Student: The target is Prp, a ribosomal-processing cysteine protease from Oscillospiraceae, or possibly one domain of it. Its site spans a helix and neighbouring strands, and the binder is an antibody Fv.

Target: MTKVRAMRRGDHYAVHARGHATGSPQVCAAISGLLYALAGYARNAGYGLRERLDSGDVYLEFRGGAGMEAAYDMAVIGLMQIAAQYPEYLEIEAERKETQ

Starting design: VH: EVQLQESGPSLVKPSQTLSLTCSVTGDSVSDHSWSWIRKFPGNKLEYMGYIFDDGDIYYHPSLKSRISITRDTSKNQYYLQLNSVTTEDTATYYCARRTLAYWGQGTSVTVSS VL: DIVLTQSPATLSVTPGDSVSLSCRASQSILIMLHWYQQKSHESPRLLIKYANHRESGIPSRFSGSGSGTDFTLSINSVETEDFGMYFCQQTYQFPFTFGGGTKLEIK

Modelled complex:
Amino acid sequence: MTKVRAMRRGDHYAVHARGHATGSPQVCAAISGLLYALAGYARNAGYGLRERLDSGDVYLEFRGGAGMEAAYDMAVIGLMQIAAQYPEYLEIEAERKETQ
Amino acid sequence: EVQLQESGPSLVKPSQTLSLTCSVTGDSVSDHSWSWIRKFPGNKLEYMGYIFDDGDIYYHPSLKSRISITRDTSKNQYYLQLNSVTTEDTATYYCARRTLAYWGQGTSVTVSS
Amino acid sequence: DIVLTQSPATLSVTPGDSVSLSCRASQSILIMLHWYQQKSHESPRLLIKYANHRESGIPSRFSGSGSGTDFTLSINSVETEDFGMYFCQQTYQFPFTFGGGTKLEIK
Repeated sequence: MTKVRAMRRGDHYAVHARGHATGSPQVCAAISGLLYALAGYARNAGYGLRERLDSGDVYLEFRGGAGMEAAYDMAVIGLMQIAAQYPEYLEIEAERKETQ
Repeated sequence: EVQLQESGPSLVKPSQTLSLTCSVTGDSVSDHSWSWIRKFPGNKLEYMGYIFDDGDIYYHPSLKSRISITRDTSKNQYYLQLNSVTTEDTATYYCARRTLAYWGQGTSVTVSS
Repeated sequence: DIVLTQSPATLSVTPGDSVSLSCRASQSILIMLHWYQQKSHESPRLLIKYANHRESGIPSRFSGSGSGTDFTLSINSVETEDFGMYFCQQTYQFPFTFGGGTKLEIK
């Protein structure tokens, strides 16, 4: 089971994925594809990127404006749709807060 | 199969503390996020707060000064404590797994003198 | 807080009719909208998650659609067990909020 916690506070974004979608290479590939696309977009179009890309422990933290918000939302929506279809392999929690 | 059961008093006097227990079977309290929700007379639902699998807690801002959600992983239970209750806290209280696919049966609590 | 406005408040129908229930959000909530059924003296039952994904065990006559601010729950050929309250809920931004409900009742 992969567990994802996504958080946005103003222009700050964080995504933490823990564990493996053990038993489904397809779900694992879909999760990784979304997370690595987000990391790549954040590296090119965002700033303040801090990342850990370990097996079973992926952490992304970054900042950005409206373009980054759209990329973040797309990744979160994709993960939520995977979790809805494959609840035994992926669980996601998302939280949004205003700045201060 | 995941099952949740609320327990606690059905009647609480104003200014007292409401304490409820949710007992979970078929799942581990440490593996998921867990919620308290209440339904007022007139069919209004309020999401009171939840506790994450790592122990982080989020409370509805209107309740923040008087609500506490805790858990005991050894008993596979989590708890609601609501301080300084008034008649406006009269409601049916539900425990639920945060994704809200699994709910308890609900427990009716009346706040009255 | 994000306000969810459900309409109509009451919908009176005959079994076999097809109906649509509306939920409108005060701001975009993307697809983070869920639908519940609650019958008298029962706990809420999750029907649809993330706007259009039917929960396991829910009959195919229930479907959801919409994104952003406007969402619809459709019940194709209402059955007698479908009468009760229907609520929408958003999980886009905490505090999570519920709509005021639509009562589906027999005509």

Tutor: Any effect on binding described here, however plausible, is only a prediction, as are the structures. Numbering is sequential along each chain. Binder residues carry VH or VL, and unlabelled residues are the target's.

Student: The first trial is VH F52Y/VL H53T. The phenylalanine rests against R5, and the histidine against A84. What happens?

Tutor: Computed binding goes down. The model cannot place this variant reliably, so contacts offer no explanation, and either mutation could be responsible.

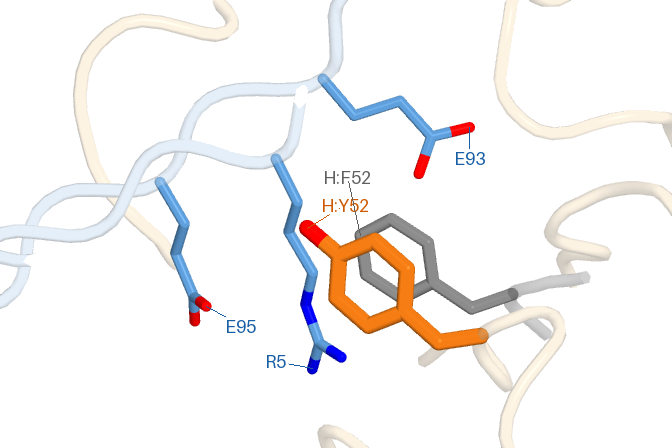
VH F52Y near R5, E93 and E95, with the old side chain gray, the new one orange and target residues blue. These views use one predicted model apiece and draw its polar contacts as dashes; the description keeps to bonds found in a majority of the models.

Student: What about VL M32N/H53T? The methionine lies against M80, and the histidine against A84.

Tutor: It comes out far behind in the prediction, with no dependable pose. Polar asparagine may be a poor partner for the greasy M80, though its effect isn't isolated.

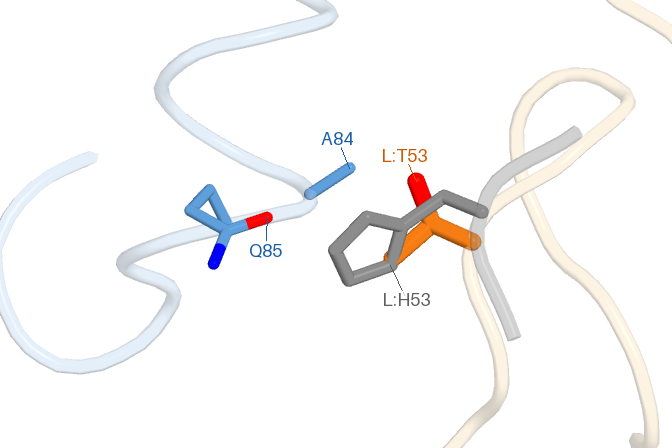
VL H53T beside target A84 and Q85.

Student: And VH F52Y/VL M32F, changing the residues that meet R5 and M80?

Tutor: Computed binding goes down sharply. The geometry is uncertain, so it is only a guess that a rigid ring fits less well than flexible methionine.

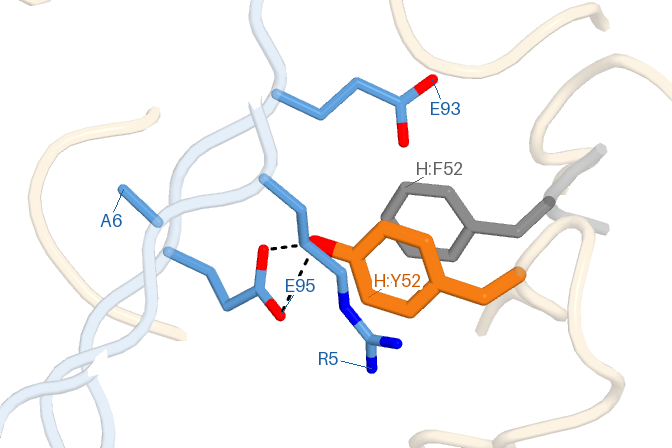
VH F52Y with target R5, A6, E93 and E95.

Student: VH F52I/R98I replaces the ring on R5 and an arginine salt-bridged to E93. How does it fare?

Tutor: The prediction puts it far behind. No trustworthy structure emerges, but isoleucine cannot form a salt bridge, which plausibly leaves E93 short of a partner.

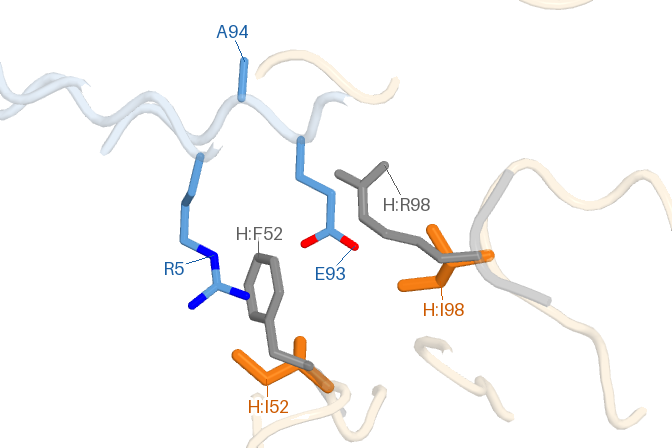
VH F52I/R98I near target R5, E93 and A94.

Student: In VH Y58Q/VL F96L, the original tyrosine hydrogen-bonds to R5 and leans on K97, while the phenylalanine only grazes A94 and E95.

Tutor: Computed binding is about level, so the starting design remains the current lead. Glutamine hydrogen-bonds to K97, and leucine makes no lasting contact. Neither ring seems essential.

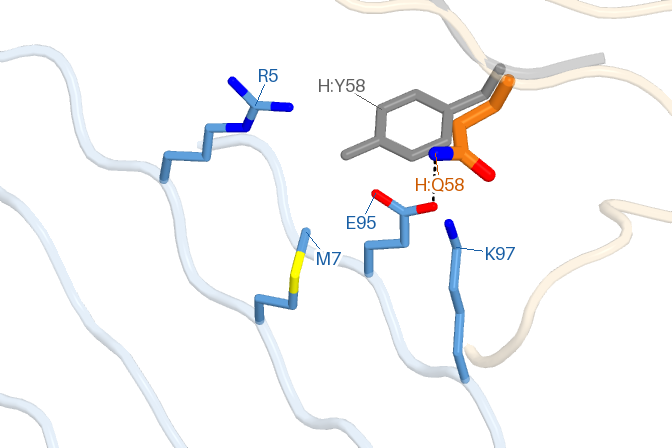
VH Y58Q among target R5, M7, E95 and K97.

Student: Next is VH F52H/VL Y92R. The phenylalanine contacts R5, and the tyrosine lies along R96 and hydrogen-bonds to it.

Tutor: Computed binding goes up, making this the current lead. Histidine stays against R5 and adds a hydrogen bond to E93, so a small polar ring may suit this charged patch. Arginine gains a salt bridge to D73 and a backbone hydrogen bond with R96, but sits near the like charges of R8 and R96. VL I31 also loses contact with Q81.

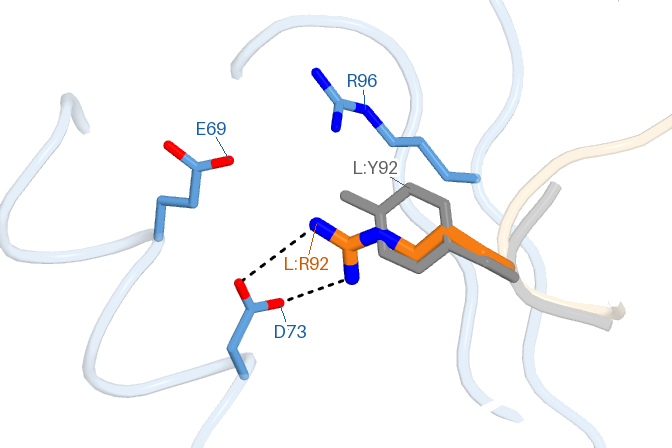
VL Y92R near target E69, D73 and R96.

Student: VH S30T/VL R92Y changes a serine with no stable target contact and returns that arginine, paired with D73, to tyrosine. The result?

Tutor: It comes out ahead in the prediction, and both mutations are kept. Threonine has no stable contact either, while tyrosine settles against R96. Relief of charge repulsion is a likely reason, which suggests that VH H52 drives the previous gain.

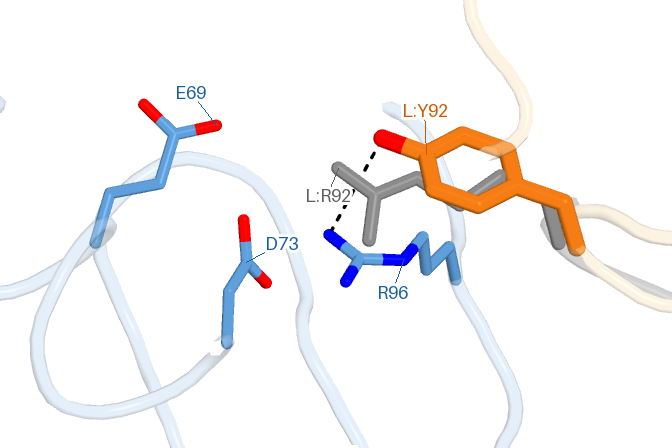
VL R92Y near target E69, D73 and R96.

Student: Then VH H52Y/VL H53T? The first histidine now hydrogen-bonds to R5 and E93, and the second touches A84.

Tutor: Predicted binding falls steeply, and the pose is unresolved. Tyrosine may be too long to reproduce the bonds of VH H52, though threonine could also contribute.

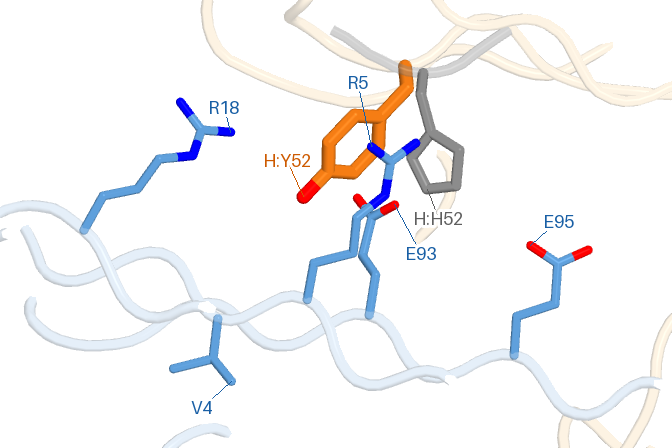
VH H52Y with target R5, R18, E93 and E95.

Student: VH Y50F/VL F94I removes a hydroxyl bonded to E95 and a ring that just brushes R96. What follows?

Tutor: Computed binding goes up, and this becomes the current lead. Phenylalanine rests on E95, while isoleucine meets K97 and forms a backbone-to-backbone hydrogen bond with R96. VH S33 gains a backbone hydrogen bond to E93 and VH R98 presses on E95, although VH Y58 lets go of R5 and K97. The pair may seat the binder more snugly along the strand.

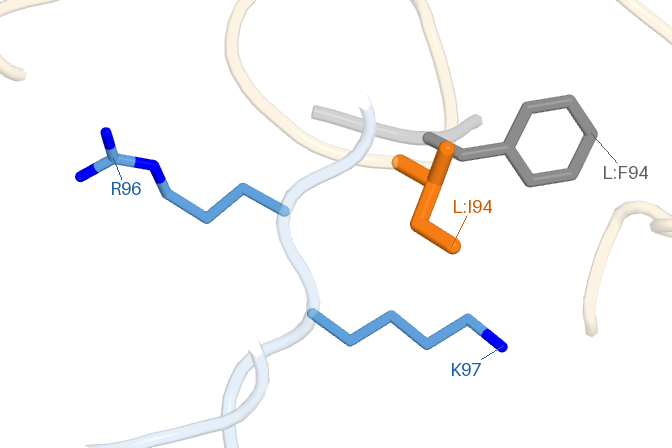
VL F94I beside target R96 and K97.

Student: How about VH F50Y/H52Y? The phenylalanine touches E95, and the histidine hydrogen-bonds to R5, E93 and E95.

Tutor: This comes out behind in the prediction. Both tyrosines hydrogen-bond to E95, but the histidine's bonds to R5 and E93 are gone, and VH R98 no longer packs against E95. Losing that network probably matters.

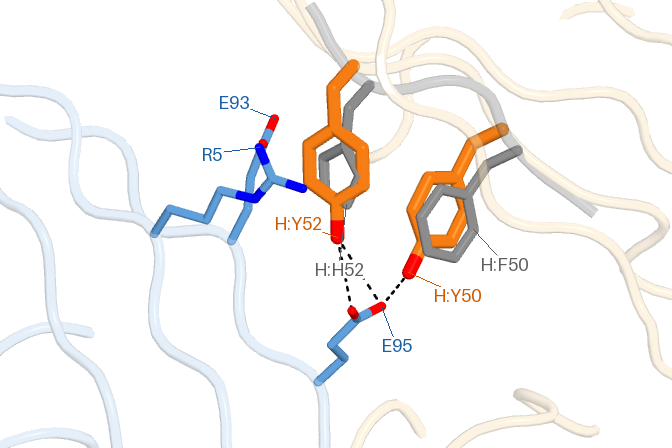
VH F50Y/H52Y near target R5, E93 and E95.

Student: VH F50Y/VL H53T alters the ring on E95 and a histidine that touches A84 and Q85 and hydrogen-bonds to the A84 backbone.

Tutor: Computed binding goes down a long way. Tyrosine bonds to E95, while threonine keeps only the packing against A84. VH R98 loses its packing on E95, and VL I31 on Q81. Threonine may be too short to replace histidine.

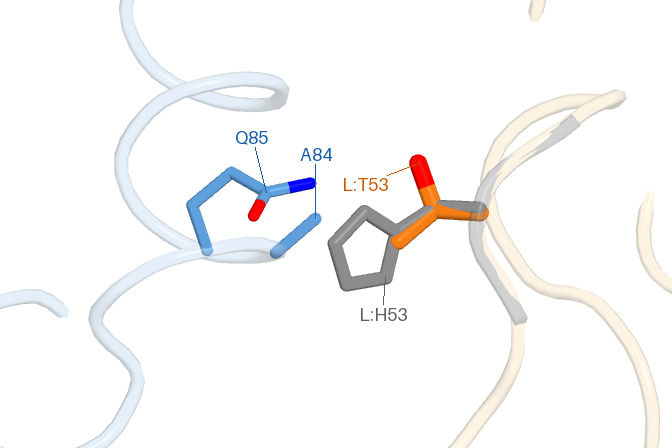
VL H53T with target A84 and Q85.

Student: And VH D54Q/VL H53T? The aspartate forms a salt bridge with R5, and the histidine sits on A84 and Q85.

Tutor: It trails badly in the prediction. Glutamine lies against R18 instead, threonine touches only A84, and VH H52 loses its bond to E93. Weaker charge pairing at R5 probably adds to any cost from threonine.

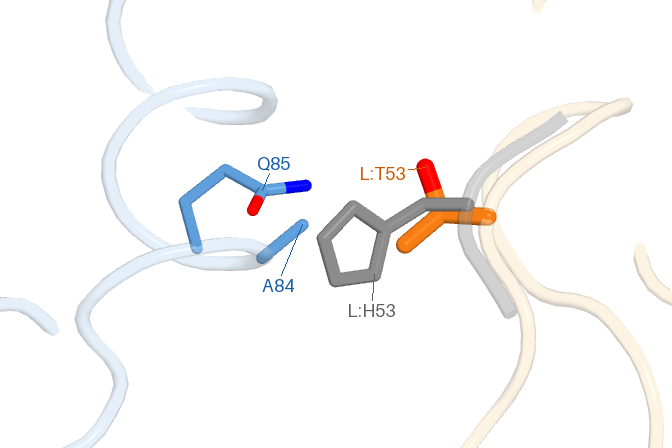
VL H53T next to target A84 and Q85.

Student: What of VH F50Y/VL M32A, where the old residues contact E95 and M80?

Tutor: There is a large drop in computed binding. Tyrosine bonds to E95, and alanine still reaches M80, presumably covering less of it. Other contacts rearrange: VH D53 gains a salt bridge to K3, for example, but VH D31, S33 and H52 each lose hydrogen bonding.

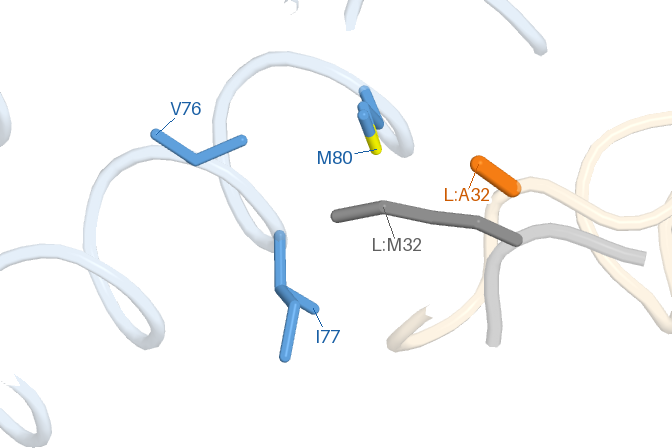
VL M32A near target V76, I77 and M80.

Student: VL Y50L/T91D replaces a tyrosine lying on M80 and A84 and a threonine that scarcely reaches A94.

Tutor: Predicted binding is essentially unchanged, so the current lead stays. Leucine contacts M80 and Q81, and aspartate remains peripheral. A nonaromatic hydrophobic side chain appears adequate here.

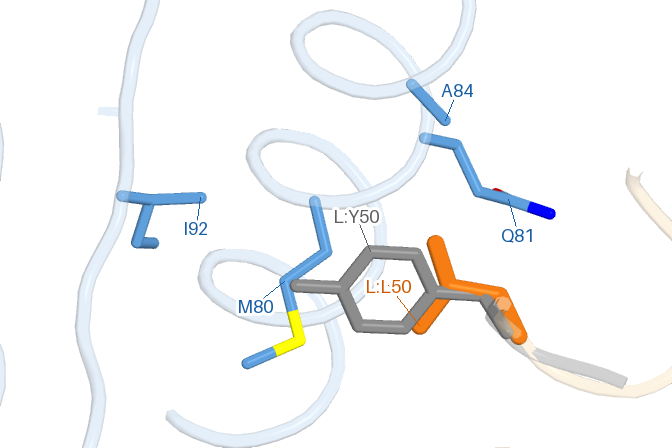
VL Y50L among target M80, Q81, A84 and I92.

Student: In VL Y92W/Q93D, the original tyrosine packs and hydrogen-bonds with R96, and the glutamine touches E98. How does that go?

Tutor: It lands far behind in the prediction. Both new residues contact R96, aspartate through a salt bridge, but the tyrosine's hydrogen bond disappears, and VL H53 loses its A84 backbone bond and Q85 contact. Those losses may outweigh the new charge pair.

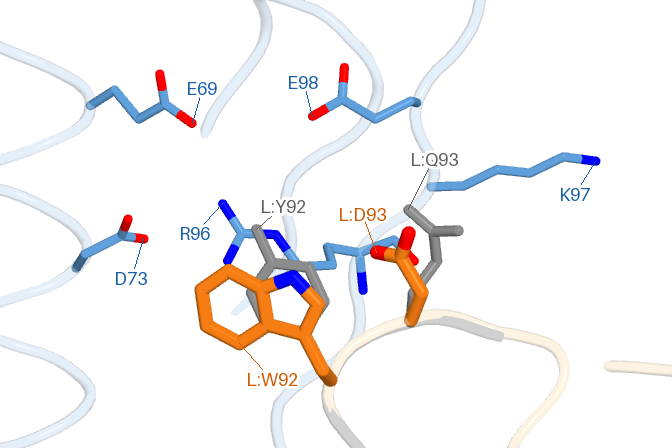
VL Y92W/Q93D near target D73, R96, K97 and E98.

Student: What about VH F50Y/VL L30I? The phenylalanine meets E95, and the leucine spans D73 and I77.

Tutor: Computed binding goes down heavily. Isoleucine keeps only I77. Tyrosine bonds to E95, while VH H52 loses its bond there and VH R98 its packing. The hydroxyl may disturb its neighbours, and isoleucine's branching may shorten its reach.

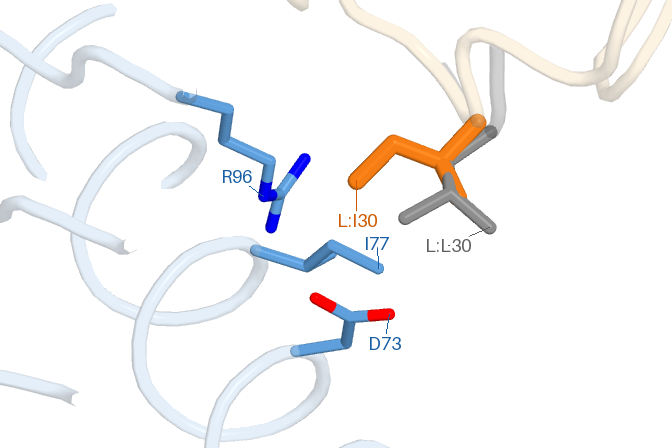
VL L30I with target D73, I77 and R96.

Student: VH D56E/VL H53E changes an aspartate salt-bridged to R5 and the histidine on A84 and Q85.

Tutor: The prediction places it far behind. The salt bridge survives, and VL E53 touches A84 and hydrogen-bonds to Q85, but the A84 backbone bond is lost. Packing also loosens elsewhere on E95 and A84, suggesting that the binder sits less well.

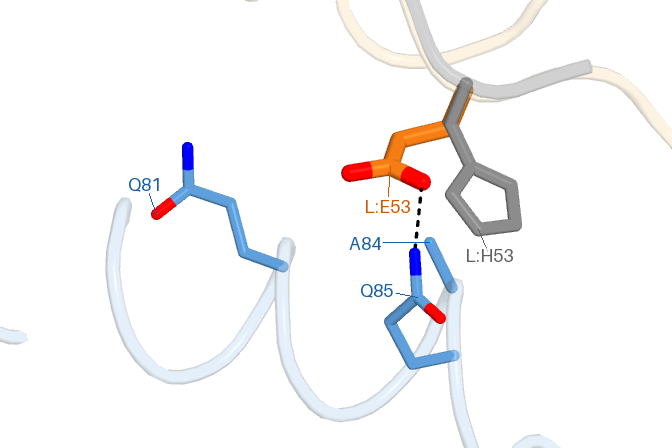
VL H53E near target Q81, A84 and Q85.

Student: Which design is best overall?

Tutor: The one carrying VH S30T/Y50F/F52H and VL F94I, whose computed binding is far above that of the start.

Final design: VH: EVQLQESGPSLVKPSQTLSLTCSVTGDSVTDHSWSWIRKFPGNKLEYMGFIHDDGDIYYHPSLKSRISITRDTSKNQYYLQLNSVTTEDTATYYCARRTLAYWGQGTSVTVSS VL: DIVLTQSPATLSVTPGDSVSLSCRASQSILIMLHWYQQKSHESPRLLIKYANHRESGIPSRFSGSGSGTDFTLSINSVETEDFGMYFCQQTYQIPFTFGGGTKLEIK

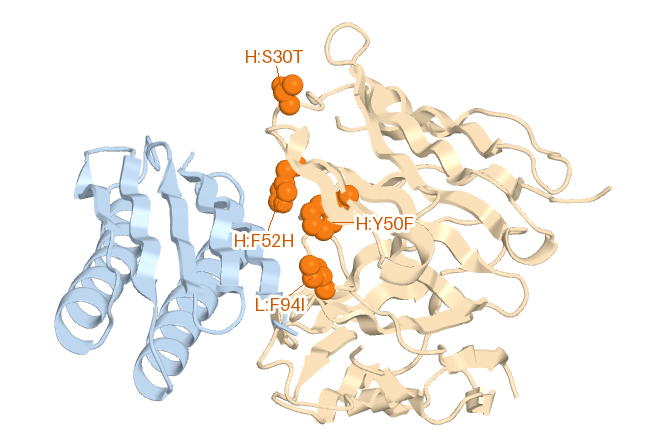
The final complex, with the target pale blue, the binder pale orange and side chains that differ from the start as orange spheres.

Student: So what does this target want from a binder?

Tutor: On the charged strands, the predictions favor a compact hydrogen-bonding ring, VH H52, among R5, E93 and E95. Acidic VH D54 and D56 pair with R5, while basic VH R98 and nonpolar VH F50 meet E95. Further along, they favor VL Y92 against R96 and aliphatic VL I94 against K97. On the helix, they favor hydrophobic VL L30, I31, M32 and Y50 over I77 and M80, with VL H53 reaching the A84 backbone.

VH 58 and VL 50 appear tolerant. The predictions discourage tyrosine at VH 50 or 52, replacing VL M32 or H53, removing the charges of VH D54 or R98, and probably positive charge beside R96. Because the mutations come in pairs, these single-position preferences remain inferences.